An acidic patch beside an exposed greasy loop poses a double chemical problem. A binder has to cover the nonpolar side chains while leaving nearby carboxylates with either water or a polar partner. The target here, a Rieske domain-containing protein from Porphyromonas sp. COT-239 OH1446, presented such a site. All structures were computer models, and every gain or loss in binding was a prediction rather than a measurement.

The target sequence was: MPVHYELHLADPRFRPLSTPGGVVLITQAETSIDALGLGGLIVVRSPLEADRFFAYDLACPLERSREHRLHLDELEAVCETCHSHFDLLSGHGAPLSGPAESPLGRYRALYDRDRGVVSIRP

The starting design, a helical minibinder of 64 residues, was: MNAAEKLLEEMKPYAEKDRTFRRLYNFFKGWYEENKDKKSQEELDEIASDARQAFESLVAKKAQ

Backbone model:
Amino acid sequence: MPVHYELHLADPRFRPLSTPGGVVLITQAETSIDALGLGGLIVVRSPLEADRFFAYDLACPLERSREHRLHLDELEAVCETCHSHFDLLSGHGAPLSGPAESPLGRYRALYDRDRGVVSIRP
Amino acid sequence: MNAAEKLLEEMKPYAEKDRTFRRLYNFFKGWYEENKDKKSQEELDEIASDARQAFESLVAKKAQ
């Protein structure tokens, strides 16, 4: 999927990412070059690896539509339509329960420490 | 005990009672067992500090 977004860590919307295991959702494009995959973005700060982030598509991989966006339940993403649960911790987006057999869509999350920016790319 | 082992002991009762704590516990424990003989004590302490922040944040969130 097309993905292009620059996440500025100083922005108060993204304060959860200052803590290991923190999670934010991105559903609003802000610039003309922004692309947010199919359903938007889930961005997670690794609970274990310093200065590492994971990025996933917010669309359910089974339903595959913007109208079936996942919601957060602690450290899982959940589809209200098919009731699948997905892991957010390990960077793989693996299905944990429910009918989905494919993991979440995954994107590269590239951290630029000097600029305080996480760049999300395909 | 080092910081990682102390944290794992502290997490156990939470993991016994709650799926989300159990998933975090198993993830960190798996990492620790894979890396305890491959990383310096300094590196192990750094990861344990991050894992502790994740654990404490989850404790605070679920107390709400």

On the target, the acids Asp73, Glu74, Glu76 and Asp87 lay near a nonpolar surface formed by Pro20, Pro47, Leu48, Leu75, Leu89 and Leu96. The binder's second helix spanned both regions, presenting Arg19, Thr20 and Arg23 to the acids and Leu24, Phe27, Phe28 and Trp31 to the loop bearing Pro47 and Leu48. Its third helix lay against that loop and the target's Pro20, and ended with Lys62 paired to the target's Glu74. Each variant was made from the running best, initially this design, and compared with it. Changes are given in binder numbering.

For R23L, the binding outlook was likely negative. The binder's Arg23 had formed salt bridges with the target's Glu76 and Asp87, donated a hydrogen bond to the backbone of Leu75, and rested against Leu89 and Leu96. Leucine kept only nonpolar contact with Glu76 and Leu96. Elsewhere, the binder's Leu24 reached the target's Leu89, while its Ala54 lost touch with Pro47. The lost polar interactions probably went uncompensated in this background, and the starting design remained the running best.

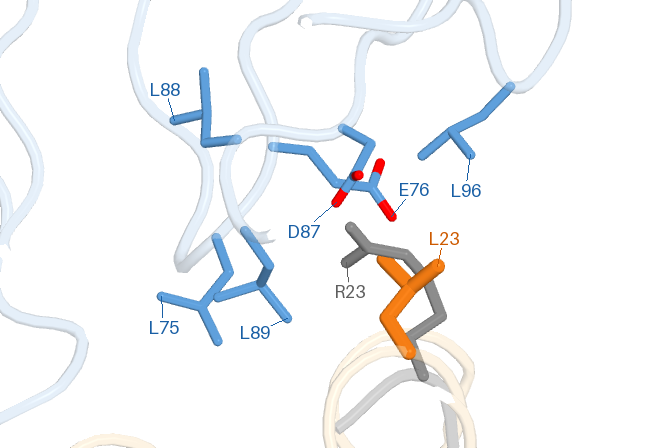
R23L near the target's Leu75, Glu76, Asp87, Leu89 and Leu96, with the old side chain in gray, the new one in orange and target residues in blue. These views use one predicted model apiece and draw its polar contacts as dashes; the text counts only contacts that most of the models share.

Against the running best, the A3P variant tied on predicted affinity. Position 3 lay in the binder's first helix, where neither residue made lasting contact with the target. Proline disrupts the middle of a helix but is often tolerated in the first turn, which may explain the indifference. The change was not kept.

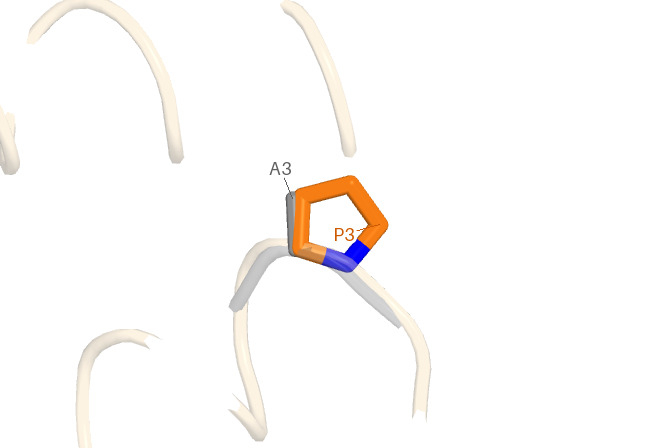
A3P, with no target residue close enough to be drawn.

Between R23F+F28M+Q53W and the running best, the advantage in predicted binding went to the running best by a wide margin. The variant could not be placed reliably on the target, so its contacts could not be read. It had given up the polar network of Arg23, the ring of Phe28 against the target's Leu48, and the contact of Gln53 with the target's Pro20. Any of these losses, or the bulk of tryptophan, could have been responsible.

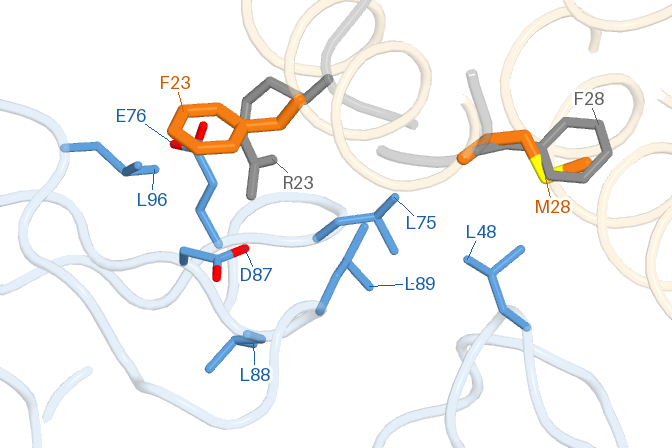
R23F and F28M, with target residues including Leu48, Glu76, Asp87 and Leu89.

Variant R19F behaved in the model as a severely compromised binder. Arg19, on the second helix, had formed a salt bridge with the target's Glu76, which phenylalanine only grazed. An aromatic ring cannot balance the charge of a carboxylate, so the result suggested that this position needed a cation. The change was discarded.

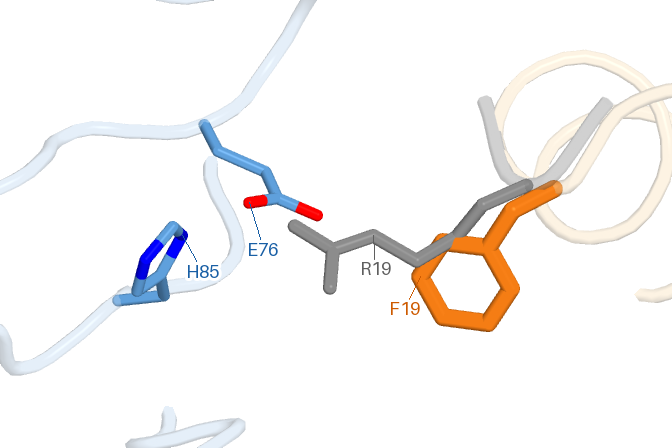
R19F beside the target's Glu76 and His85.

For R19K+R23L+F27L, the binding outlook was likely positive, and the variant became the running best. Lys19 kept the salt bridge to the target's Glu76 and also engaged Asp73. Leu23 again lay against Glu76 and Leu96, while Leu27 covered the same target residues as the phenylalanine before it: Pro47, Leu48, Leu89 and Ser90. In addition, the binder's Leu24 reached Leu89, and its Asp50 formed a hydrogen bond to the backbone of the target's Ala50.

R23L had been unfavorable alone, so one or both companions apparently offset its cost or altered its setting. Lysine may have served the acidic patch better, or the smaller residue at 27 may have let the helix settle more snugly. The comparison could not divide the credit, and all three changes were carried forward.

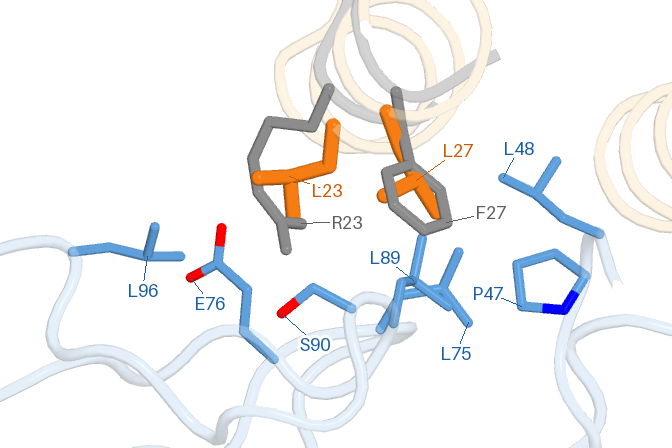
R23L and F27L facing the target's Pro47, Leu48, Glu76, Leu89, Ser90 and Leu96.

Against the new running best, the L24Y+I47S+K62N variant lost heavily on predicted affinity. No dependable binding arrangement emerged. Tyrosine added bulk where Leu24 had fitted against the target's Pro47 and Leu89, serine removed most of the side chain that had touched Leu48, and asparagine lacked the charge that had paired with Glu74. Each was a plausible liability, but none was isolated, and the set was dropped.

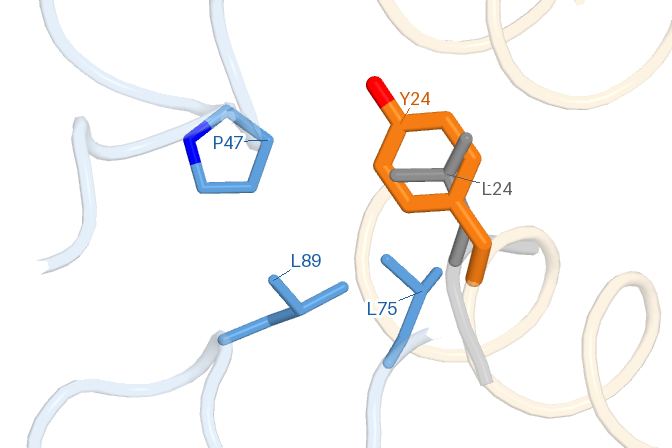
L24Y among the target's Pro47, Leu75 and Leu89.

With L27T set against the running best, predicted binding favored the running best. The binder's Leu27 had stretched across the target's Pro47, Leu48, Leu89 and Ser90, whereas threonine reached only Leu89. Phenylalanine and leucine had both covered the whole patch, so threonine was probably too short and too polar for the position.

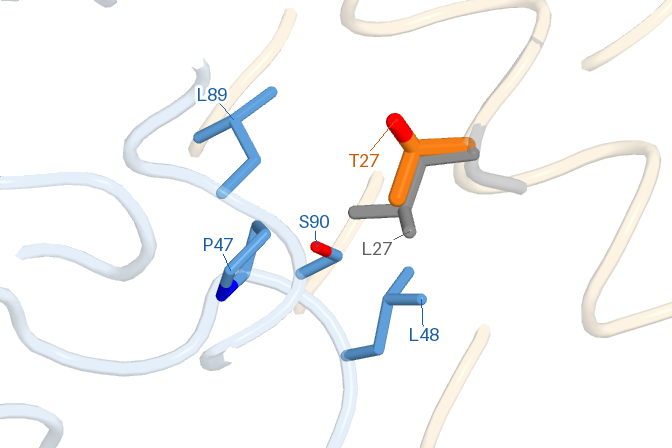
L27T opposite the target's Pro47, Leu48, Leu89 and Ser90.

Variant L58F was modelled as a compromised binder and was not kept. Leu58, on the third helix, had only brushed the target's Leu75, and phenylalanine made equally marginal contact with Glu74. These contacts did little to explain the loss, although the larger ring may have been hard to accommodate.

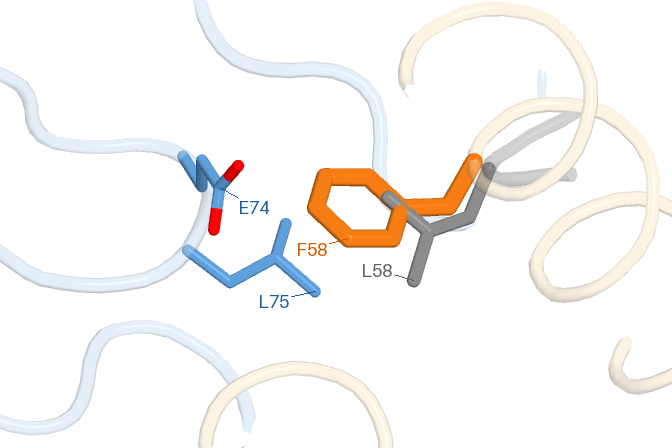
L58F near the target's Glu74 and Leu75.

For L24V, the binding outlook was likely negative, and leucine was retained. The binder's Leu24 had rested against the target's Pro47 and Leu89. Valine, shorter by one carbon, lost Pro47 and only skimmed Leu75 and Leu89. Nonpolar character was evidently insufficient without the reach to fill the space.

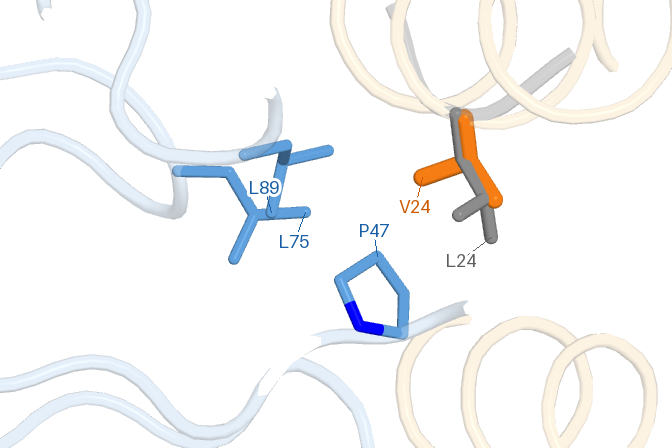
L24V beside the target's Pro47, Leu75 and Leu89.

Against the running best, the W31I variant lost badly on predicted affinity. Isoleucine still touched the target's Leu48, as Trp31 had, but a backbone hydrogen bond between the binder's Ala51 and the target's Pro47 disappeared. The broad indole may both have covered Leu48 and held the second and third helices in position around the loop. A contact could thus survive a change while the fit around it deteriorated. Tryptophan stayed.

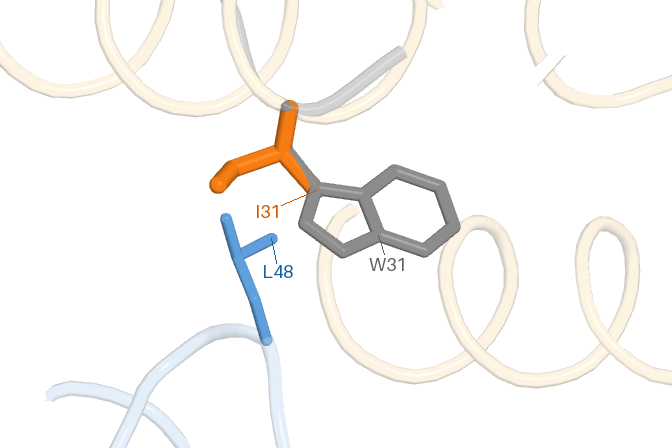
W31I next to the target's Leu48.

Between F28Y and the running best, predicted binding was a tie. Both rings lay against the target's Leu48, and the added hydroxyl found no target partner. The aromatic ring appeared to supply what mattered, and Phe28 was retained.

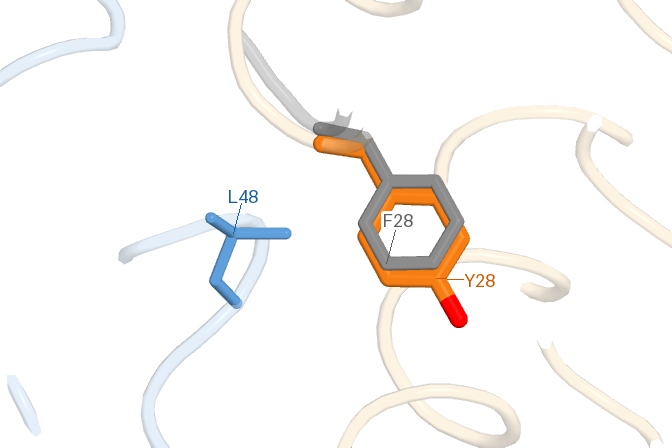
F28Y next to the target's Leu48.

Variant I47Y+Q53F+K62I behaved computationally as a greatly compromised binder, with no trustworthy placement on the target. The changes, all on the third helix, put aromatic rings at positions that had touched the target's Leu48 and Pro20 and removed the charge that had paired with Glu74. Crowding or the missing salt bridge might have been at fault, but the causes could not be separated. Added hydrophobicity had brought no benefit, and the variant was set aside.

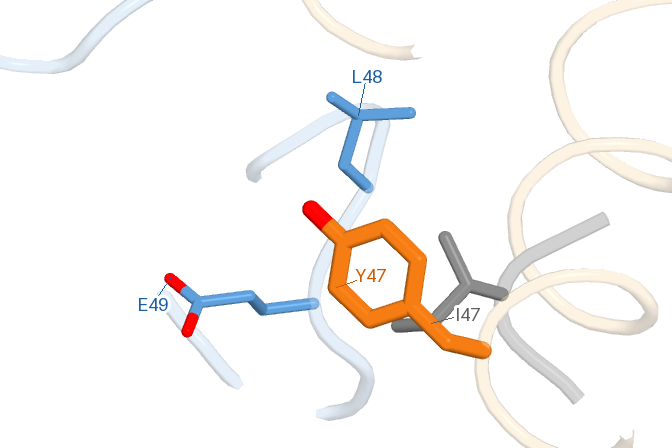
I47Y near the target's Leu48 and Glu49.

For I47T, the binding outlook was likely positive, and the change joined the running best. Threonine, like isoleucine, touched the target's Leu48, while the hydrogen bond from the binder's Asp50 to the backbone of the target's Ala50 was lost. The contacts therefore did not account for the gain. A smaller, partly polar residue that kept its branched shape may have suited this spot near the target's Glu49. Serine and tyrosine had appeared here only alongside other changes and offered no clean comparison.

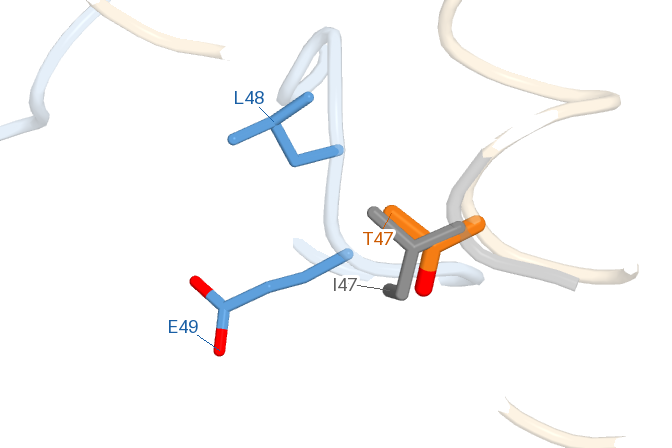
I47T near the target's Leu48 and Glu49.

Against this running best, the K62R variant tied on expected affinity. Arginine preserved the salt bridge from the end of the third helix to the target's Glu74. The binder's Asp18 no longer sat close to that same acid, but relief of this like-charge approach brought no clear benefit. Either cation seemed adequate, and Lys62 remained.

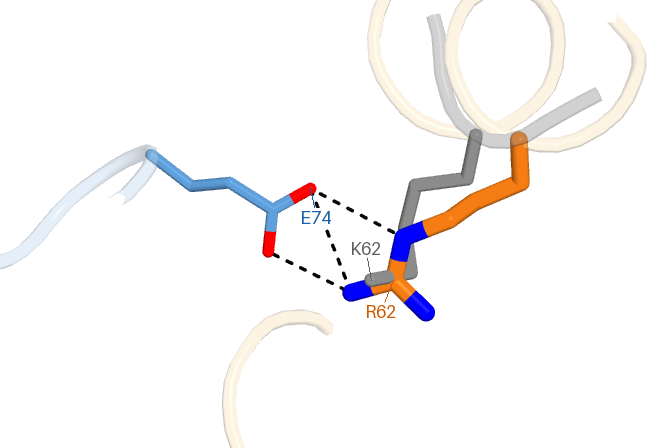
K62R beside the target's Glu74.

Between D50T and the running best, the advantage in predicted binding went to the variant, which took over as the running best. The binder's Asp50, having lost its hydrogen bond, had been left in contact with only the target's Pro20. Threonine kept that contact and extended it to the target's Leu48 and Ala50. Its methyl group probably suited these nonpolar neighbors better than a carboxylate, and removing a negative charge near the target's Glu49 may also have helped.

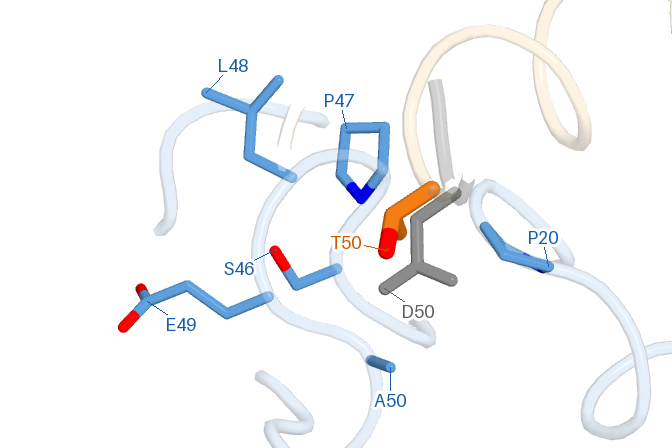
D50T among the target's Pro20, Pro47, Leu48, Glu49 and Ala50.

Variant A51V behaved in the calculation as a binder equivalent to the running best. Valine preserved the backbone hydrogen bond from the third helix to the target's Pro47 and added contact with Leu48. That leucine was already well surrounded, so further cover may have been worth little, or been offset by valine's poorer helix propensity. Ala51 was kept.

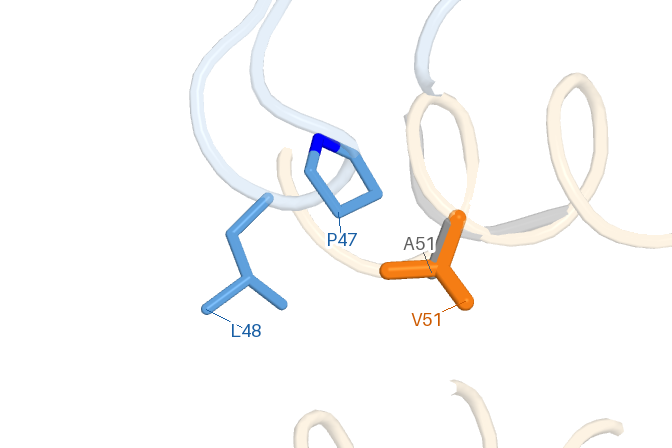
A51V beside the target's Pro47 and Leu48.

For L58V, the binding outlook was likely neutral, and the change was not adopted. Valine, like leucine, made only glancing contact with the target's Leu75. Taken with L58F, this suggested a peripheral position that tolerated a smaller side chain more readily than a larger one.

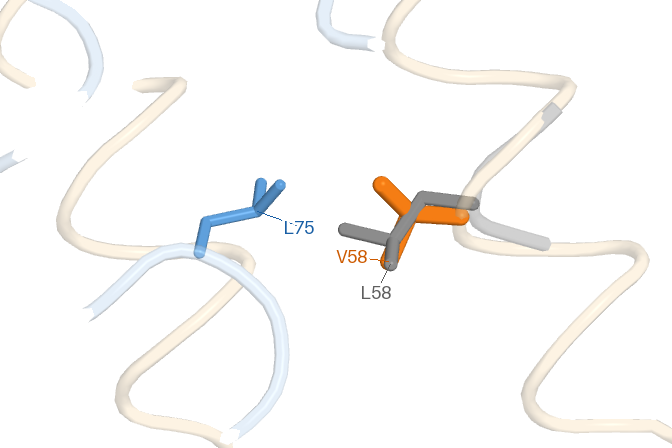
L58V near the target's Leu75.

Against the running best, the K6Q+S57A+A60V variant tied on predicted affinity and was not carried forward. Binder positions 6, on the first helix, and 60, on the third, had no persistent target contact before or after. Position 57 only brushed the target's Thr19 as either serine or alanine. The tie was consistent with changes lying largely outside the interface.

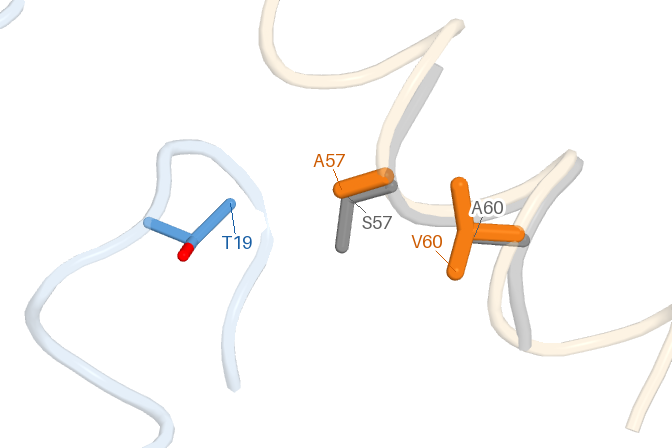
S57A and A60V, with the target's Thr19.

The best design overall carried R19K+R23L+F27L+I47T+D50T. It was predicted to bind far better than the starting design, and its interface was modelled with confidence.

Its sequence was: MNAAEKLLEEMKPYAEKDKTFRLLYNLFKGWYEENKDKKSQEELDETASTARQAFESLVAKKAQ

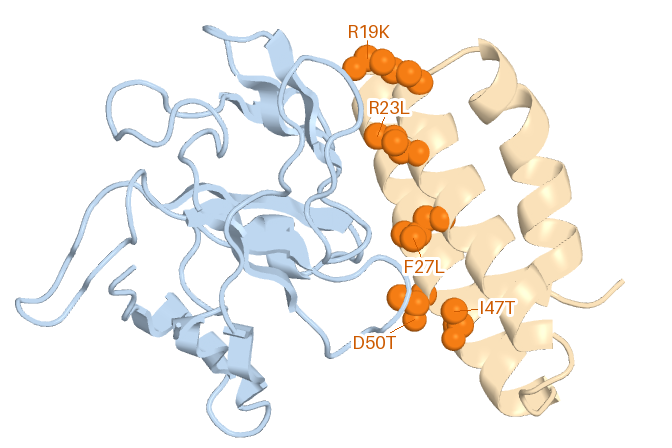
The whole final complex, with the target in pale blue, the binder in pale orange and the side chains that differ from the start as orange spheres.

At the acidic part of the site, the predictions favored a cation at binder position 19, where lysine engaged the target's Asp73 and Glu76 and phenylalanine was very costly. Lysine or arginine served equally at 62 opposite Glu74, which also received a hydrogen bond from the binder's Thr20, a residue never varied. Leucine at 23 belonged in the best design only as part of a set with Lys19 and Leu27, since removing the arginine alone was unfavorable.

Over the target's Pro47, Leu48 and Leu89, the predictions favored nonpolar side chains of sufficient reach: leucine at binder positions 24 and 27, phenylalanine or tyrosine at 28, and tryptophan at 31. On the third helix they favored compact, uncharged threonines at 47 and 50, with the backbone of residue 51 hydrogen-bonded to the target's Pro47. They argued against shortening Leu24, Leu27 or Trp31, against an aromatic ring at 58 and, less specifically, against combinations that added bulky rings to the interface while removing a salt bridge.